# Designing a minibinder against archaeal FdhD

FdhD is a sulfur carrier protein, and our target is an archaeal version, possibly a single domain of it.

Target sequence: MVERPIHRLVDGNVKPEFDDLAEESIVTLYSNGEIVVKLLATPLDLEDLAIGHIRCEGRGHVESLTLDGHDLHLNGNFVNRPTGDLLTAACGACTTGDIEQPLDLVSRTICLESDIGKMIDSMKEEQLLFSSTGGVHAAAVFNQNGDLLVVREDIGRHNAFDKAIGASVRGQFDAKILVLSSRIGWELVAKGVRSGVELIIAVGAISSAAEALARSSGITLVGFAASKNPAIIGDLSRIIDKPSSSG

The site is made mostly of loops, edged by helices and strands. Against it lies a 72-residue minibinder.

Starting binder: MEFDADRFSEKIVAIAERALEKGLPITLSREEDGGDVTYVLTDGDGEEFYFRDEQIADFSDKEIDEFVREFA

Modelled complex:
């Protein structure tokens, strides 16, 4: 995170203000000296970003890596996917083009035994970049008891997701329950399916394309998760129905 | 974005107004089927997000701002 002075108009008056701006940088992943992908990302947790991106995009597994500035040199067993749509995306955003991948059924190993509202609050308490800048997204991994395992942040919601998965790989814990500060589009569900996520809980909305993929893959989605009337899609058995819950 | 305030709840109106103020490339529309009202927000990439009034009924002004920012 880089701090820069800015000026803001407040109550009709110009006031000098020092504000933490979310930094973005081009991050390049290499394999065997060749570019795998370029990502526009917040330049933090870059090892997590690289590992998570490879896993979430279904490219394989990273065995080792070296970080040199914003360049990551990866070793592992990778496949090149046709990702022409990714070349047109900014900030790691997905496109609406035809992205083909094998559809795997998601495992059914968890049942959430915690209050979703408390989990969202726990993630928000650890969103250090958002509290400083307001311009970043977060993804958090929880266990089924509602214990927070990791929070990752990025200017792009897809990068934050990748970082959270990468952190779970590096930390050697399962990423089966994610909480997102963002909306859930098709690409985030696809990333979840590819990486073995069973439950995605989001503060924001769920797209119709994400809903369709959730129903076909068996992943559970919760949207508007801080609302008294959340949207719950897919396999409902992963969420224990609790009395007097209004959320 | 085409808007008819008489057909939308207060929270939807607030969302639409903030999206217009920010010049966001979104479309907000209303669908009705059998007395059920569903809103469809289409983002700049054409992805569609479906929701209903009860899901946003308790949004604060801050939560509306955060919701709208997701489509910037």
């Amino acid at each position: 995170m880089v701090e820069r002075p800015i000026h803001r108009l407040v109550d009709g008056n110009v006031k000098p203000e020092f504000d933490d701006l979310a930094e973005e940088s081009i991050v390049t992943l290499y394999s065997n000296g060749e570019i795998v992908v370029k990502l526009l990302a917040t330049p933090l947790d870059l090892e997590d970003l690289a590992i998570g991106h490879i896993r979430c995009e279904g490219r394989g597994h990273v065995e080792s890596l070296t970080l040199d500035g914003h360049d990551l040199h990866l070793n592992g067993n990778f496949v090149n996917r046709p990702t022409g749509d990714l070349l047109t995306a900014a900030c790691g955003a997905c496109t609406t083009g035809d992205i083909e991948q094998p559809l795997d059924l998601v495992s059914r190993t968890i049942c959430l035994e915690s209050d979703i509202g408390k989990m969202i609050d726990s993630m928000k308490e650890e969103q250090l970049l958002f509290s400083s800048t307001g311009g970043v997204h977060a993804a958090a991994v929880f266990n089924q008891n509602g214990d927070l395992l990791v929070v990752r942040e990025d200017i792009g919601r897809h990068n934050a997701f990748d970082k959270a998965i990468g952190a779970s790989v590096r930390g050697q814990f399962d990423a089966k329950i994610l909480v997102l500060s963002s909306r859930i589009g098709w690409e985030l569900v696809a990333k979840g399916v590819r990486s073995g996520v069973e439950l995605i809980i989001a503060v924001g909305a769920i797209s119709s394309a994400a809903e369709a993929l959730a129903r076909s893959s068996g992943i559970t989605l919760v949207g508007f998760a801080a609302s008294k009337n959340p949207a719950i899609i897919g396999d409902l058995s992963r969420i224990i129905d609790k009395p007097s819950s209004s959320g | 974005m085409e808007f008819d305030a008489d057909r939308f709840s207060e929270k939807i109106v607030a969302i639409a107004e903030r999206a217009l103020e920010k010049g966001l490339p979104i479309t907000l529309s209303r669908e009705e089927d059998g007395g059920d009202v569903t809103y469809v927000l289409t983002d700049g990439d054409g992805e569609e997000f479906y929701f209903r009034d009860e899901q946003i009924a308790d949004f604060s002004d801050k939560e509306i701002d955060e919701f709208v920012r997701e489509f910037a």

Initially, the binder's strand 2 approaches target Arg183, and strand 3 runs along target Ala205 to Ser208. Helix 2 faces target Phe224 and Asn229, while helix 3 reaches target His137, Arg183 and Phe224.

None of these binders has been made or tested; all structures and binding effects are computed. Each mutant derives from, and is compared with, the best design at that point, called the parent. Changes always refer to the binder.

## Around target Arg183

For the p.Asp43Tyr mutant, binding is predicted to be far worse. In the parent, Asp43 on strand 2 forms a salt bridge with target Arg183. With tyrosine there, the binder cannot be placed reliably. Losing the negative charge, adding a bulky ring, or both could be responsible.

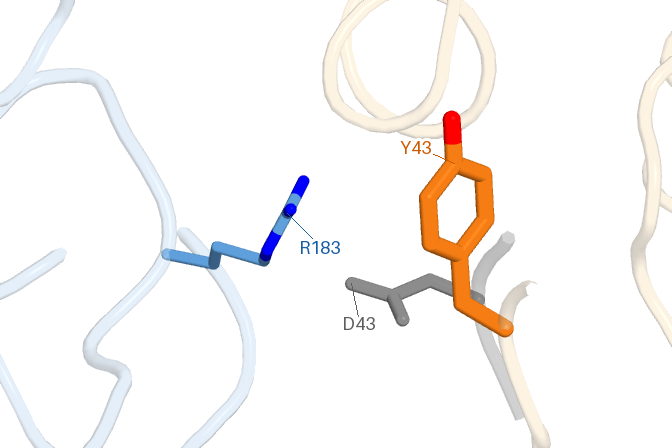
The p.Asp43Tyr change beside target Arg183, with the old side chain gray, the new one orange and target residues blue. Each close-up shows one of several predicted models, with close polar atoms joined by dashes; a bond that most other predictions lack is treated as absent in the text.

Together, p.Glu31Lys and p.Glu70Ala make for a better predicted binder. Position 31, on strand 1, has no lasting target contact either way. On helix 3, Ala70 gives up glutamate's hydrogen bond to target His137 but still rests against Ser182 and bonds to Arg183 through its backbone.

The pose shifts: binder Asp45 and Glu66 gain salt bridges to target Arg157 and Lys124, respectively, while helix 2 loses some contacts. A smaller residue at 70 may allow this resettling, but neither change is tested alone. Both enter the parent.

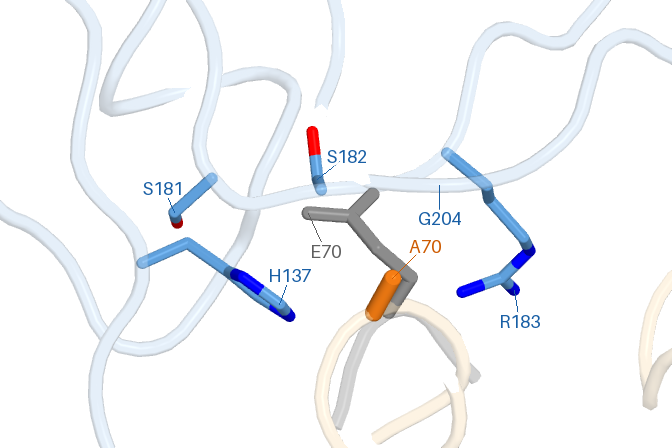
The p.Glu70Ala change near target His137, Ser182 and Arg183, with the old binder overlaid on the new pose.

Compared with this parent, p.Phe71Leu ranks about equally for predicted binding. Phe71, on helix 3, lies against target Arg183; Leu71 instead makes a backbone hydrogen bond to it. The ring appears dispensable, but without a gain the parent keeps it.

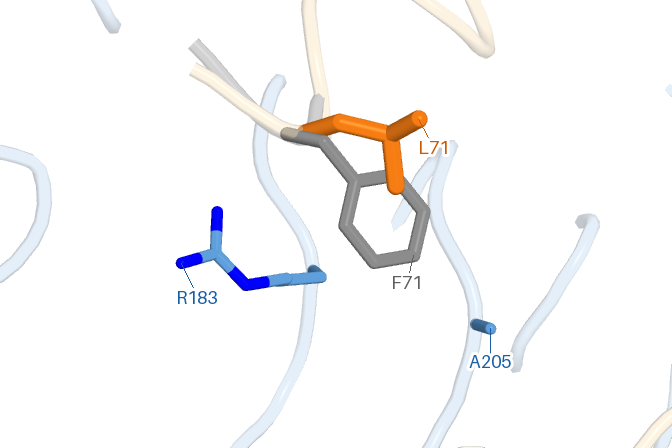
The p.Phe71Leu change with target Arg183 and Ala205.

## Strand 3, its neighboring loop and the C-terminus

With p.Tyr50Pro, the modelled interface binds better. On strand 3, Tyr50 leans on target Ser208, whereas Pro50 meets Ser207, and binder Phe49 gains contact with target Gly185. Proline often disrupts strands, but here its compact, rigid ring may help seat this one. Pro50 is carried forward.

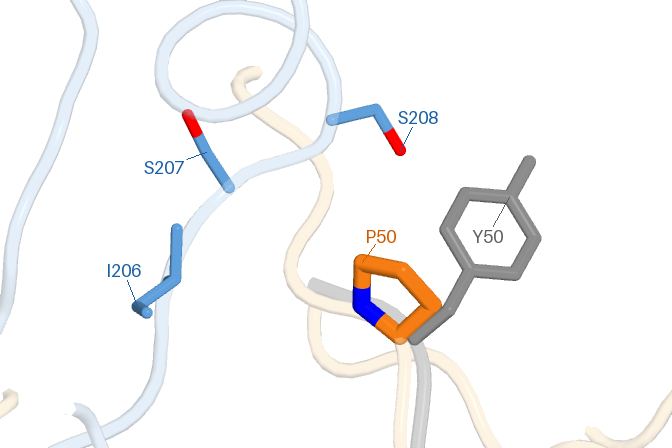
The p.Tyr50Pro change alongside target Ile206, Ser207 and Ser208.

The p.Ala72Gln change leaves predicted binding essentially unchanged. Either terminal residue hydrogen-bonds to target His137 through its backbone, so the longer side chain seems to add nothing. Ala72 stays.

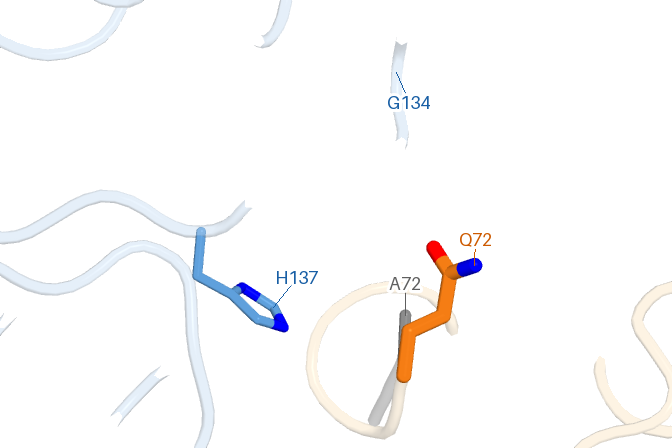
The p.Ala72Gln change near target Gly134 and His137.

Set against the parent, p.Phe49Tyr ranks about level in computed binding. Both rings on strand 3 nestle among target residues 183–185 and 205–207. Tyrosine adds a hydrogen bond to Arg183, but binder Ala70 loses its backbone pairing with that same residue. The effects may cancel, and Phe49 remains.

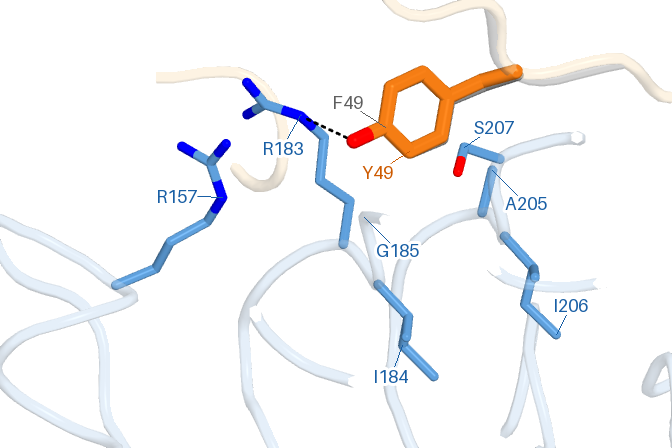
The p.Phe49Tyr change among target Arg183, Ile184, Gly185, Ala205, Ile206 and Ser207.

For p.Asp45Asn, predicted binding is much the same. In the current parent, this loop aspartate only grazes target Arg157; asparagine instead hydrogen-bonds to the backbone of target Ala90. The charge here seems to matter little, and the change is not kept.

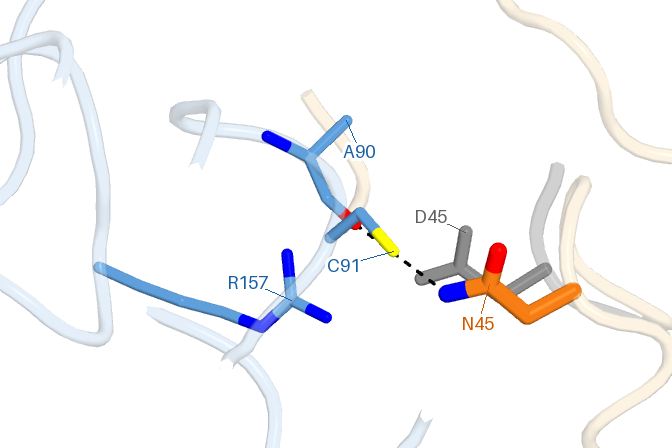
The p.Asp45Asn change with target Ala90, Cys91 and Arg157.

## The Phe224 patch and the acidic contacts

Against FdhD, p.Phe67Leu makes for a worse predicted binder. Phe67, on helix 3, touches target Ala205 and Phe224, whereas leucine reaches only Phe224. Binder Phe49 also loses target Gly185, and new contacts from binder Glu47, Asp58 and Glu63 do not compensate. Leucine may give up some of the ring's reach while offering nothing in return, so it is dropped.

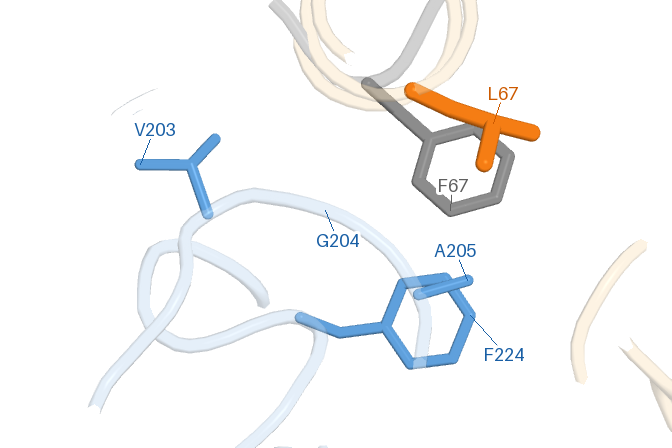
The p.Phe67Leu change near target Val203, Gly204, Ala205 and Phe224.

The double mutant p.Asp43Glu with p.Asp45Tyr ranks alongside the parent for predicted binding. Glu43 preserves the salt bridge to target Arg183, though with less packing, while Tyr45 loses even the faint touch on target Arg157. Backbone bonds elsewhere rearrange. Recalling Tyr43, we can infer that an acid matters more at 43 than its exact length. Neither change is retained.

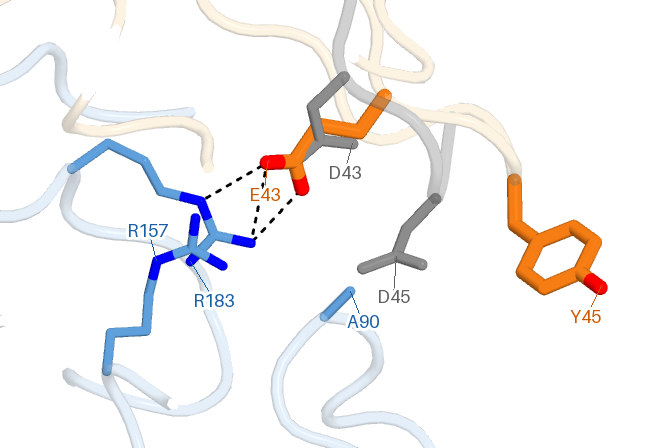
The p.Asp43Glu and p.Asp45Tyr changes with target Ala90, Arg157 and Arg183.

With p.Phe8Tyr and p.Phe51Tyr together, the interface is predicted to bind better. Loop position 8 makes no consistent target contact, and on strand 3 Tyr51 sits against target Phe224 just as phenylalanine does. Binder Glu54, Gln55 and Ala72 gain backbone hydrogen bonds to target Asn229, Ser227 and Arg183, respectively. Neither new hydroxyl directly explains the gain, and we cannot divide the credit. Both tyrosines join the parent.

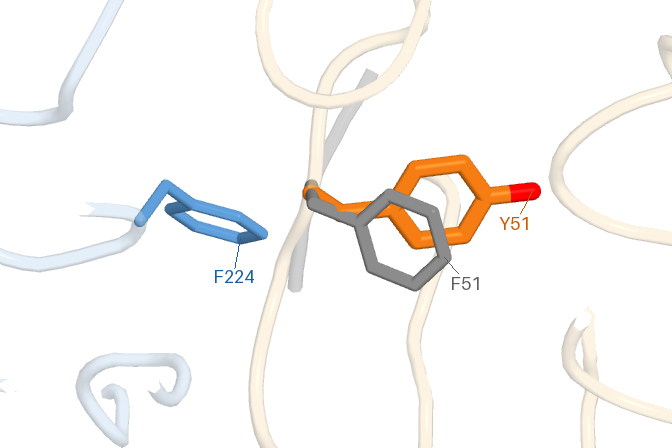
The p.Phe51Tyr change beside target Phe224.

Combining p.Glu54Ala and p.Phe59Met makes for a far worse predicted binder. On helix 2, Glu54's backbone hydrogen bond to target Asn229 gives way to a marginal contact. In the following loop, Phe59 rests on target Ser227, while methionine meets Phe224 instead.

Binder Gln55 also loses its backbone bond to target Ser227, and binder Phe49 loses target Gly185. Binder Lys62 no longer sits near the like-charged target Lys124, but that relief is evidently insufficient. This edge of the interface may loosen through either change or both, and the pair is discarded.

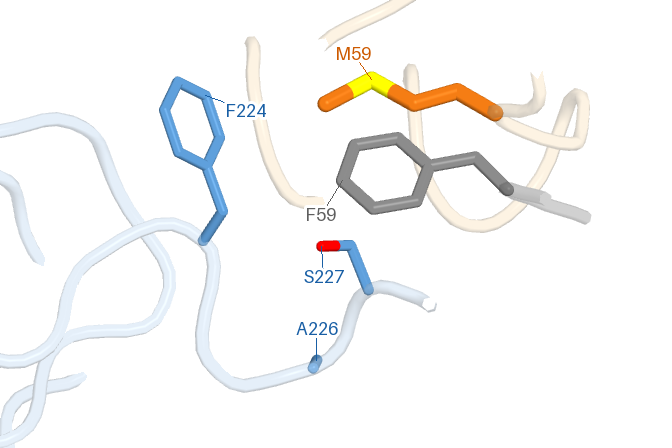
The p.Phe59Met change near target Phe224, Ala226 and Ser227.

## Strand 2 and helix 3

Relative to the parent, p.Val40Ile ranks about equally for predicted binding. Neither side chain at this strand 2 position engages the target persistently, which probably explains the indifference. Val40 stays.

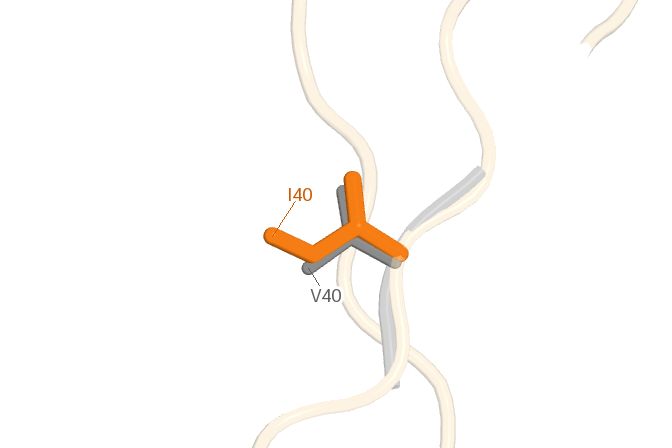
The p.Val40Ile change, with no target residue close enough to draw.

For p.Phe67Gln, the modelled interface binds better. Phenylalanine on helix 3 contacts target Gly204, Ala205 and Phe224. Glutamine keeps the Phe224 contact and adds a hydrogen bond to the backbone of target Val203. Binder Tyr51 now reaches target Ala205, binder Phe49 gains target Ile184, and binder Gln55 bonds to target Ser227 through its side chain instead of its backbone. Binder Asp43 packs less and binder Glu54 loses its backbone bond.

Both leucine and glutamine remove the ring, but only glutamine can satisfy a polar backbone group. That may explain their different outcomes, although their parents also differ. Gln67 is carried forward.

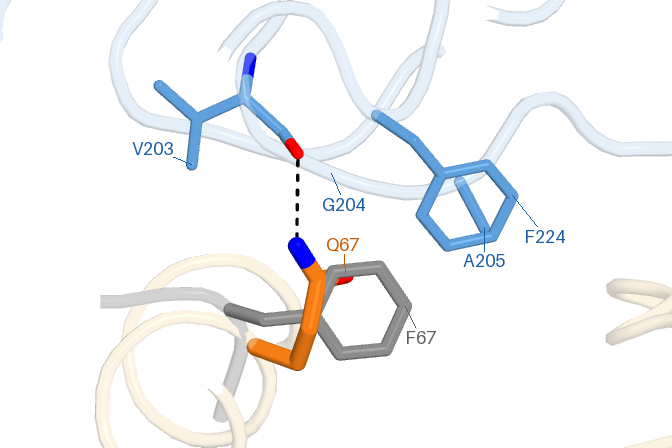
The p.Phe67Gln change with target Val203, Gly204, Ala205 and Phe224.

Together, p.Phe3Tyr and p.Arg69Phe give an essentially unchanged binder in the predictions. Loop position 3 has no stable target contact with either ring. On helix 3, Arg69 only brushes target Gly134 and His137, whereas phenylalanine lies against Phe130, Gly135, Val136 and His137. The contacts do not explain why this broader packing brings no gain. Neither change is kept.

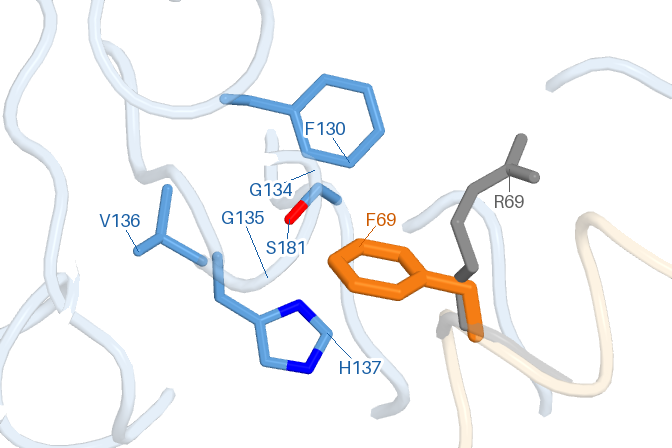
The p.Arg69Phe change near target Phe130, Gly134, Gly135, Val136 and His137.

Measured by predicted binding, p.Arg69Met also ranks level with the parent. Methionine trades arginine's glancing contacts for packing against target Phe130. As with phenylalanine, covering this nonpolar surface seems to offer little, so Arg69 remains.

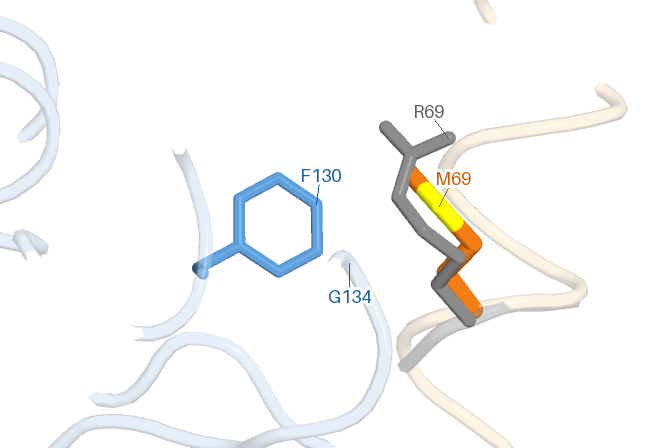
The p.Arg69Met change with target Phe130 and Gly134.

## The interface as a whole

The best design carries p.Phe8Tyr, p.Glu31Lys, p.Tyr50Pro, p.Phe51Tyr, p.Phe67Gln and p.Glu70Ala. It is predicted to bind far better than the starting design, and its interface is modelled with confidence.

Final binder: MEFDADRYSEKIVAIAERALEKGLPITLSRKEDGGDVTYVLTDGDGEEFPYRDEQIADFSDKEIDEQVRAFA

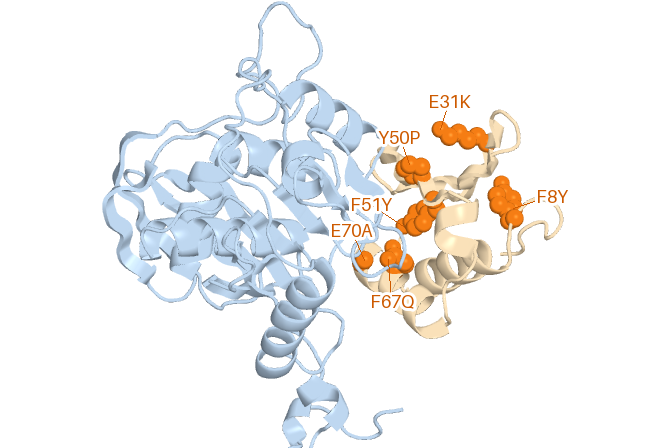
The final complex, with the target pale blue, the binder pale orange and side chains that differ from the start as orange spheres.

The predictions favor an acid at binder position 43, paired with target Arg183, and an aromatic ring at 49, lying between target residues 183–185 and 205–207. Along the same strand, binder Glu47 and Glu48 hydrogen-bond to target Trp186, Ser207 and Ser208, and proline is preferred to tyrosine at 50. Binder Tyr51 and Gln55 cover target Phe224.

On helix 3, the models favor glutamine at 67, able both to pack against target Phe224 and to bond with the Val203 backbone. Binder Glu66 pairs with target Lys124. A small residue at 70 suits the backbone pairing with target Arg183, though that evidence comes from a double mutant. Positions 40, 45, 69, 71 and 72 tolerate the alternatives tried.

The predictions argue against tyrosine at 43, leucine at 67, and replacing Glu54 and Phe59 together with alanine and methionine. They also show no reward for extra hydrophobic contact from position 69.